Q: The target is the bacterial DNA mismatch repair protein MutS, or possibly one domain of it.

Target sequence: MMNNIAKFLINGTLDLHTFHPSDVKALVPDYLIECKKIGIYDVRIIHGKGTGVLRGIVHSVLSELSYVAHFQLAGESEGAWGATLVTLKRIASP

Starting nanobody, numbered sequentially along the chain: DVQLVESGGGLVQPGGSLRLSCAASESIAGIRLLAWYRQGPGEQRELVAVILATGKEIYADSVKGRFTISRDNAKNMVYLLMSNLRPEDTAVYYCNRMGYEPWGQGTQVTVSS

In silico complex, binder last:
Amino acid sequence: MMNNIAKFLINGTLDLHTFHPSDVKALVPDYLIECKKIGIYDVRIIHGKGTGVLRGIVHSVLSELSYVAHFQLAGESEGAWGATLVTLKRIASP
Amino acid sequence: DVQLVESGGGLVQPGGSLRLSCAASESIAGIRLLAWYRQGPGEQRELVAVILATGKEIYADSVKGRFTISRDNAKNMVYLLMSNLRPEDTAVYYCNRMGYEPWGQGTQVTVSS
């Protein structure tokens, strides 16, 4: 079942749940950088519920990025969900 | 803004091949991420393949081994070579800078006997 968390400010979605975990390390940082450049600061990364391997890699990558303000597993209090919600630090004014 | 225009779609039999093209209105040499998405009937748009500025290619599991994404910076083109096509690959295919609006019109691929 899709995560039912509704946020008015979710304006970017990256669905990786059908991708091999080894491929996502390079993709996630670059996707978030491009989102930030165009003013998208609230991103949903869909990694699936599976064995948690992809989720773990996504969380590990996110924890190392200086431009990520915070992230949380959607619906964690009700069990694991297939998505992580990411808030990026705001873009510097031009 | 960079405009991306998809072409090359069509009707093809199962097992067939097709090459999609994506023409950019400006240089793509500095664009970090270029991607193909697809949207089947009644479905949400899904990521199919990504090519990074470094040339690294990343694929959804459902198309790995059958699809090849490439970019030609000199011609400002992105391509998706699709082989061994299946009815499940039927969709409108979109080229995009991952997270950029607006989306192009897309190009229809129909795999049917």

A: All structures and all judgments about binding here are computed rather than measured.

Q: The binder's Arg32, in CDR1, forms a salt bridge with target Asp30, touches Ile33 and Glu34, and lies near the like-charged Lys37. Does substituting arginine 32 to asparagine enhance binding?

A: No, predicted binding is essentially unaltered, so the starting design stays. Asn32 rests against target Glu34 with a backbone hydrogen bond. Losing the salt bridge may be offset by escaping repulsion from Lys37.

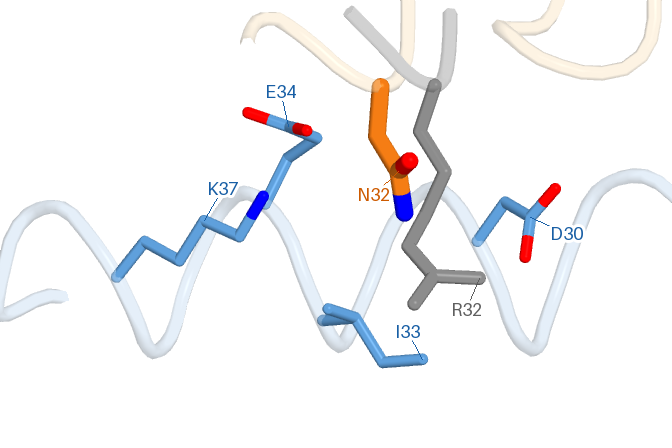
Arginine 32 to asparagine by target Asp30, Ile33, Glu34 and Lys37, with the old side chain gray, the new orange and target residues blue. Here and below, any dashes link polar atoms that lie close in one sampled model; the description keeps to bonds found in a majority of the models.

Q: In the binder's CDR3, Arg97 grazes target Glu34 and Gly99 has no lasting contact. Is my colleague correct that arginine 97 to isoleucine with glycine 99 to valine binds more poorly?

A: No, predicted binding is comparable, and neither is kept. Ile97 makes no lasting contact, while Val99 lies against target Tyr31, Glu34, Cys35 and Ile38. The contacts don't explain why this added packing brings no gain.

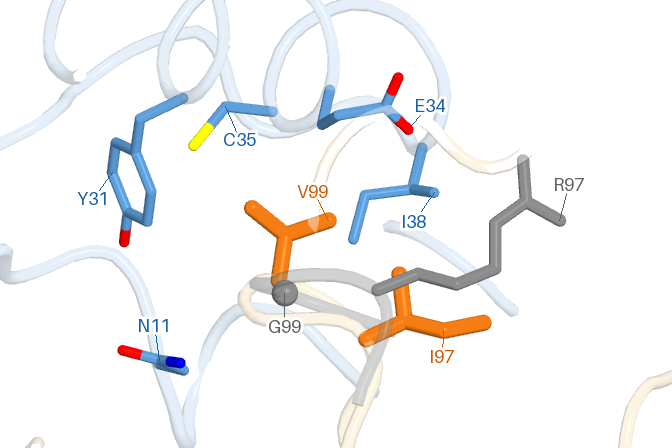
Glycine 99 to valine and arginine 97 to isoleucine, with target Tyr31, Glu34, Cys35 and Ile38.

Q: Binder Arg32 still pairs with target Asp30, and Tyr59 in CDR2 brushes target Phe19. Is arginine 32 to threonine with tyrosine 59 to tryptophan likely to be harmful?

A: Yes, the prediction is worse, and no reliable binding arrangement emerges. Either substitution could be responsible, and both are dropped.

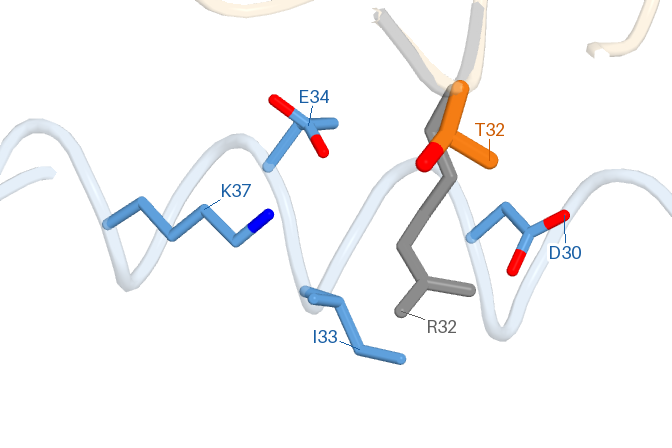
Arginine 32 to threonine, overlaid on the earlier pose near target Asp30 and Glu34.

Q: Ile58, in the binder's CDR2, contacts target Phe19, Asp23 and Leu27. Does isoleucine 58 to valine weaken or strengthen binding?

A: Neither; predicted binding is steady, and isoleucine stays. Valine loses Leu27 but keeps Phe19 and Asp23, which apparently suffices. Elsewhere, binder Tyr100 gains a hydrogen bond to target Glu34.

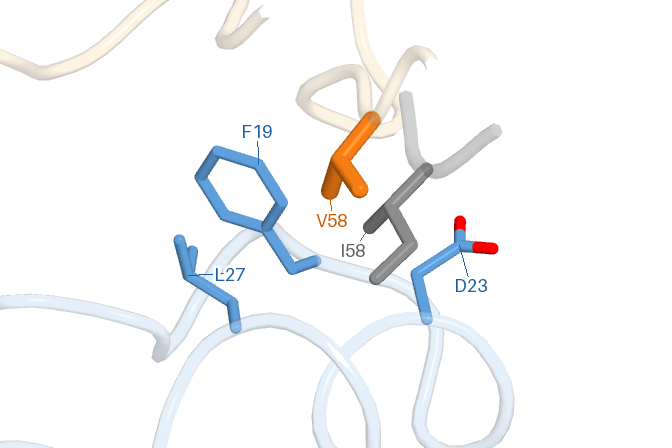
Isoleucine 58 to valine, with target Phe19, Asp23 and Leu27.

Q: Binder Val50, also in CDR2, sits against target Leu27. Does valine 50 to glutamate make the association less stable?

A: Yes, far less stable in the prediction, with no dependable pose, so valine remains. Burying a carboxylate against leucine would probably cost it its water without supplying a partner.

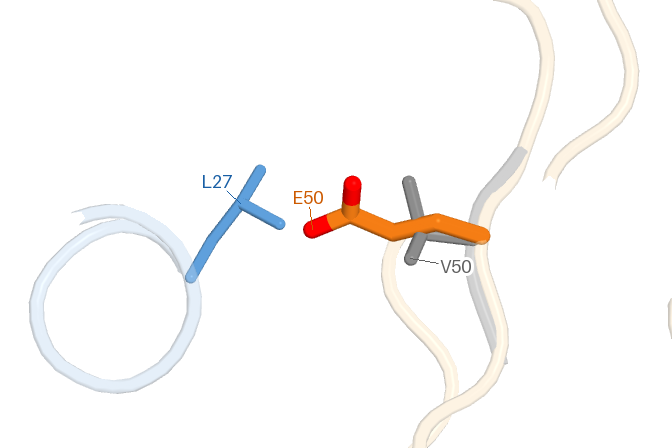
Valine 50 to glutamate, overlaid on the earlier pose beside target Leu27.

Q: Binder Arg97 only skims target Glu34. Does arginine 97 to lysine enhance binding?

A: No, computed binding is about the same, and arginine stays. Like isoleucine earlier, lysine holds no persistent target contact, suggesting this position contributes little directly.

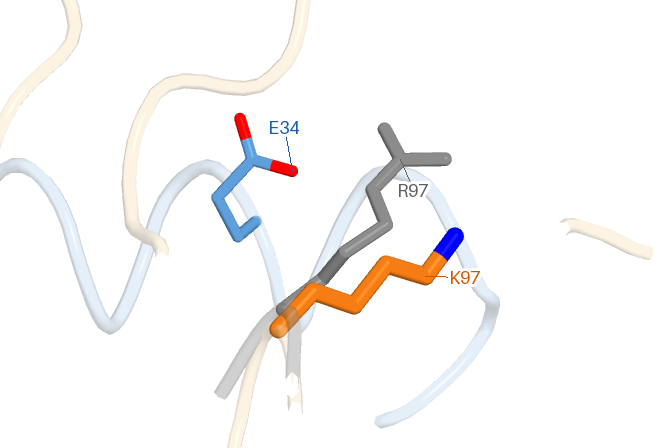
Arginine 97 to lysine near target Glu34.

Q: Met98, in the binder's CDR3, touches target Leu27 and Tyr31. Is it true, as my colleague thinks, that methionine 98 to leucine binds more poorly?

A: No, it is predicted to bind more strongly and becomes the best design so far. Leu98 makes a backbone hydrogen bond to target Tyr31 and nestles among Tyr31, Glu34, Cys35 and Ile38. Its branched, nonpolar side chain seems to suit this helical surface.

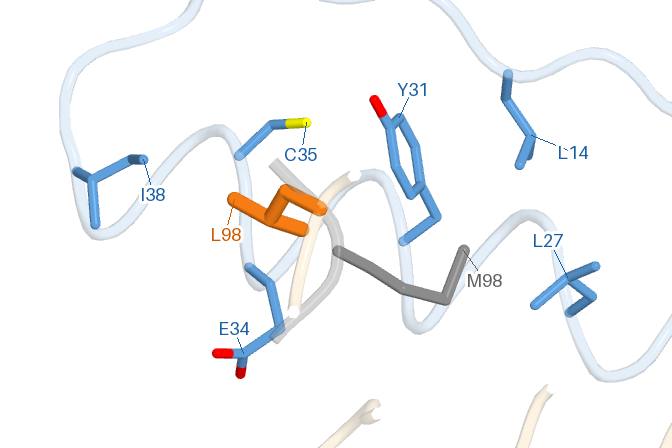
Methionine 98 to leucine, with target Leu27, Tyr31, Glu34, Cys35 and Ile38.

Q: In this Leu98 design, binder Arg32 forms salt bridges with target Asp30 and Glu34, and Tyr100 in CDR3 touches target Asn11. Is arginine 32 to serine with tyrosine 100 to proline likely to be harmful?

A: Yes, it is expected to harm binding, and neither is kept. Ser32 hydrogen-bonds to target Glu34 and Pro100 meets Ile38, but the binder shifts. Its Leu33 and Val50 lose target Leu27, and its Ala60 loses Phe19. Those lost nonpolar contacts may outweigh the gains, though neither substitution can be singled out.

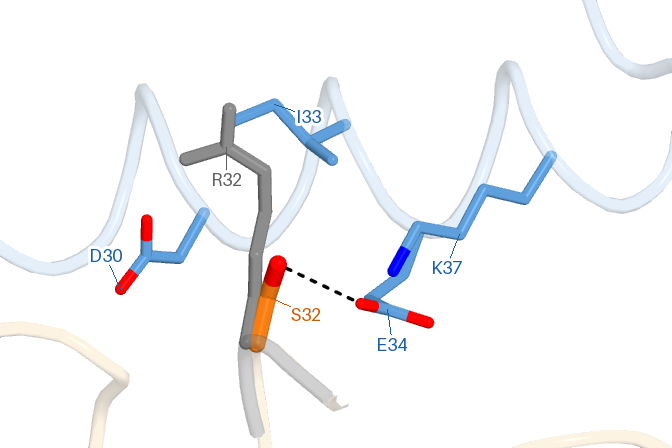
Arginine 32 to serine near target Asp30 and Glu34, with the old binder overlaid on the new pose.

Q: Binder Leu52, in CDR2, touches target Ala26, and Leu98 sits among target Tyr31, Glu34, Cys35 and Ile38. Does leucine 52 to phenylalanine with leucine 98 to glutamate weaken or strengthen binding?

A: It greatly weakens predicted binding, leaving no credible pose, so both leucines stay. Glutamate would put a negative charge in a largely nonpolar site beside target Glu34. That is a plausible cause, but the pairing leaves it unproven.

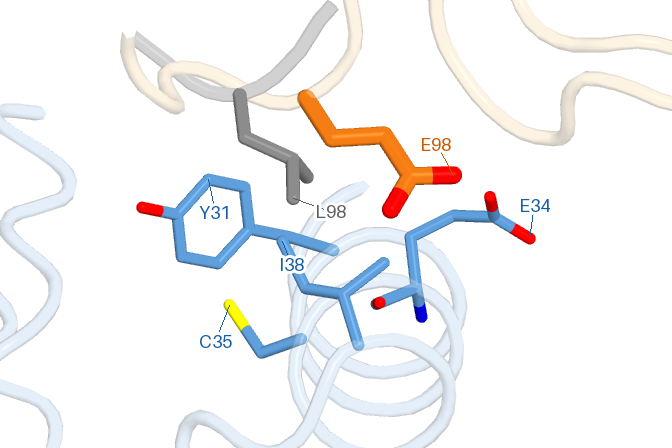
Leucine 98 to glutamate, overlaid on the earlier pose by target Tyr31, Glu34, Cys35 and Ile38.

Q: Binder Leu52 again starts against target Ala26. Does leucine 52 to tryptophan, on its own, make the association less stable?

A: No, the modelled association becomes more stable, making this the best design so far. Trp52 covers target Ala26 and Leu27 and hydrogen-bonds to Asp30, although binder Lys56 loses a salt bridge to Asp23. The indole probably fits because it offers both a broad nonpolar face and a hydrogen-bond donor.

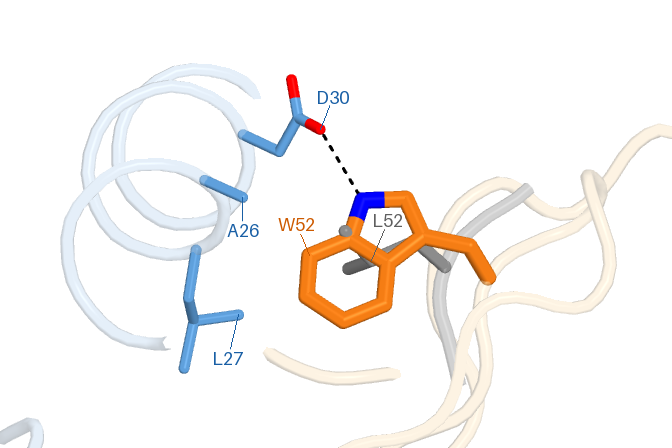
Leucine 52 to tryptophan, with target Ala26, Leu27 and Asp30.

Q: With Trp52 and Leu98 in place, binder Arg32 pairs with target Asp30 and Glu34 near Lys37, and Tyr100 touches target Ile38. Does arginine 32 to asparagine with tyrosine 100 to valine enhance binding?

A: Yes, it enhances predicted binding, and both carry forward in the best design so far. Asn32 rests on target Glu34, and Val100 finds a nonpolar partner in Ile40. Asparagine alone was neutral earlier, but in a different background, so the credit cannot be assigned. The arginine's salt bridges appear dispensable.

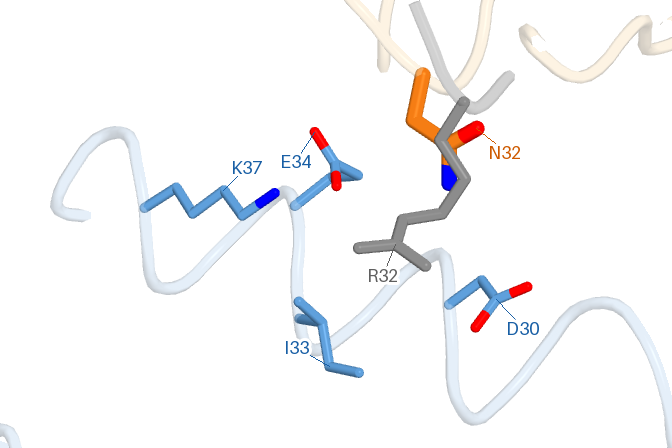
Arginine 32 to asparagine, with target Asp30, Ile33, Glu34 and Lys37.

Q: Binder Leu98 still contacts target Tyr31, Glu34, Cys35 and Ile38. My colleague expects leucine 98 to phenylalanine to bind more poorly. Do you agree?

A: Yes, predicted binding is far poorer, so leucine stays. Phe98 lies against target Leu14, Leu27 and Tyr31, giving up the other contacts and the backbone hydrogen bond. The rigid ring may be too bulky for leucine's niche.

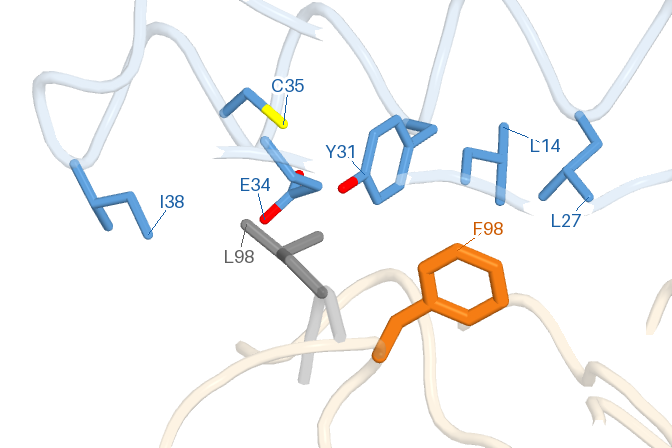
Leucine 98 to phenylalanine, with target Leu14, Leu27, Tyr31, Glu34, Cys35 and Ile38.

Q: Binder Ile58 lies against target Phe19, Asp23 and Leu27. Is isoleucine 58 to tryptophan likely to be harmful?

A: Yes, the predicted harm is large, with no trustworthy pose, and isoleucine remains. Since the smaller valine was tolerated, the likely problem is a lack of room.

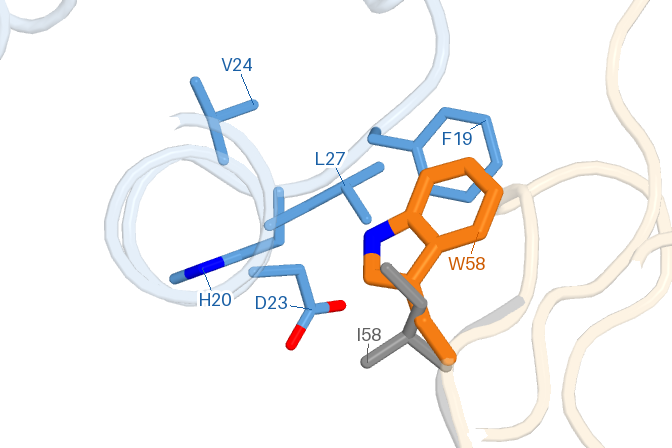
Isoleucine 58 to tryptophan, overlaid on the earlier pose near target Phe19, Asp23 and Leu27.

Q: Lys56, in the binder's CDR2, now only brushes target Ala26. Does lysine 56 to glycine weaken or strengthen binding?

A: It weakens predicted binding, so lysine stays. Gly56 makes no lasting contact, but so small a loss hardly explains the result. Glycine might loosen the loop, or the positive charge might matter near the target's acidic residues.

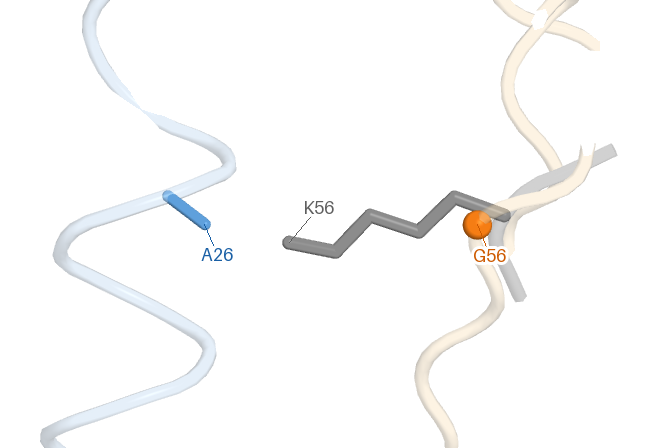
Lysine 56 to glycine beside target Ala26.

Q: Binder Tyr59 lightly touches target Phe19 and Asp23. Does tyrosine 59 to phenylalanine make the association less stable?

A: No, computed stability is about the same, and tyrosine stays. Phenylalanine keeps both glancing contacts, so the hydroxyl seems unimportant.

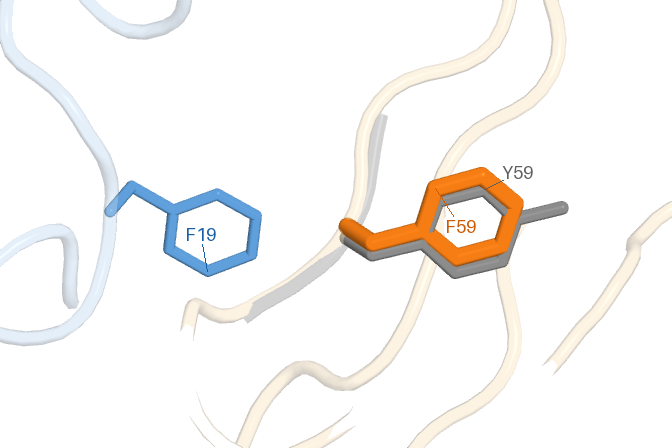
Tyrosine 59 to phenylalanine near target Phe19.

Q: Binder Leu98 has its backbone hydrogen bond to target Tyr31 and reaches Glu34, Cys35 and Ile38. Does the reversion, leucine 98 to methionine, enhance binding?

A: No, predicted binding is about unaltered, and leucine stays. Met98 returns to target Leu27 and Tyr31. Leucine's earlier advantage therefore seems to depend on the surrounding design. Methionine touches much of what phenylalanine did, so contacts alone don't explain their different outcomes; its flexibility may help.

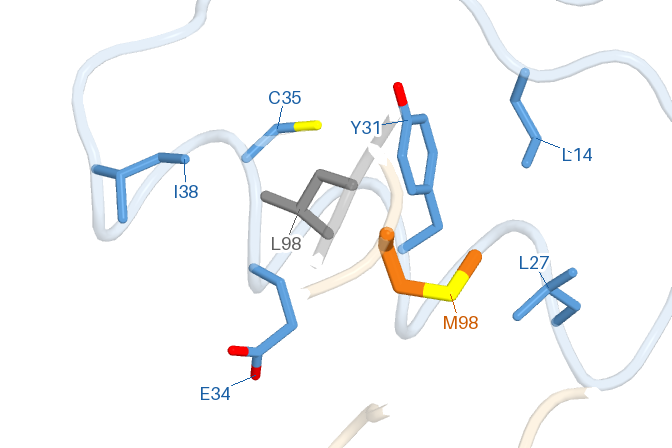
Leucine 98 to methionine, with target Leu27, Tyr31, Glu34, Cys35 and Ile38.

Q: Leu33, in the binder's CDR1, contacts target Asp30, Tyr31 and Glu34. Is my colleague correct that leucine 33 to arginine binds more poorly?

A: Yes, much more poorly in the prediction, and no convincing pose is found, so leucine remains. Despite the two acids nearby, the site probably needs compact nonpolar packing against Tyr31, which a long, charged side chain would disrupt.

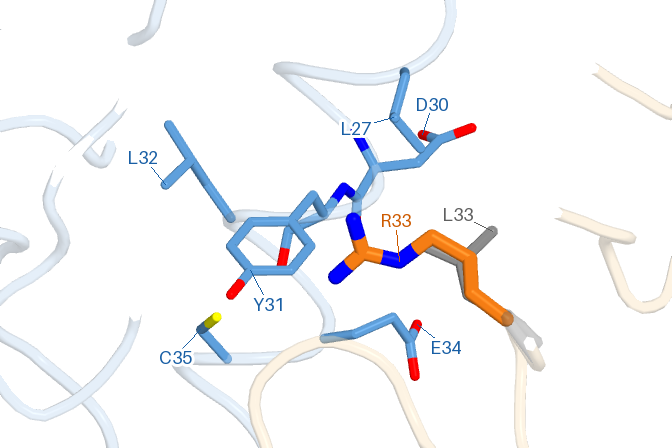
Leucine 33 to arginine, overlaid on the earlier pose near target Asp30, Tyr31 and Glu34.

Q: Which design is best overall?

A: The one combining arginine 32 to asparagine, leucine 52 to tryptophan, methionine 98 to leucine and tyrosine 100 to valine. It is predicted to bind far better than the start, and its interface is modelled with confidence.

Final sequence: DVQLVESGGGLVQPGGSLRLSCAASESIAGINLLAWYRQGPGEQRELVAVIWATGKEIYADSVKGRFTISRDNAKNMVYLLMSNLRPEDTAVYYCNRLGVEPWGQGTQVTVSS

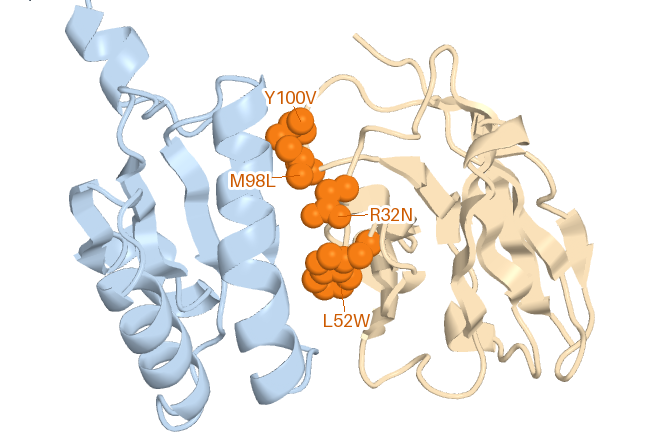
The final complex, with the target pale blue, the binder pale orange and the substituted side chains as orange spheres.

Q: What does this target want from a binder?

A: The predictions favor well-fitted nonpolar side chains along the target's helical face. Binder Leu33 and Leu98 flank target Tyr31, with methionine also workable at 98. Val50 and Ile58 meet target Leu27, and valine is tolerated at 58. Tryptophan suits 52, where it covers Leu27 and hydrogen-bonds to Asp30. Asn32 and Val100 are favored as a pair, and lysine is preferred to glycine at 56.

The binder's framework contributes too, though it went untested. Leu47 and Ala60 lie against target Phe19, Asp61 makes a backbone hydrogen bond with Thr18, and Lys64 pairs with Asp23.

The predictions disfavor charge at binder positions 33, 50 and probably 98, and large rings at 58 and 98. Extra contacts or salt bridges alone do not ensure better predicted binding.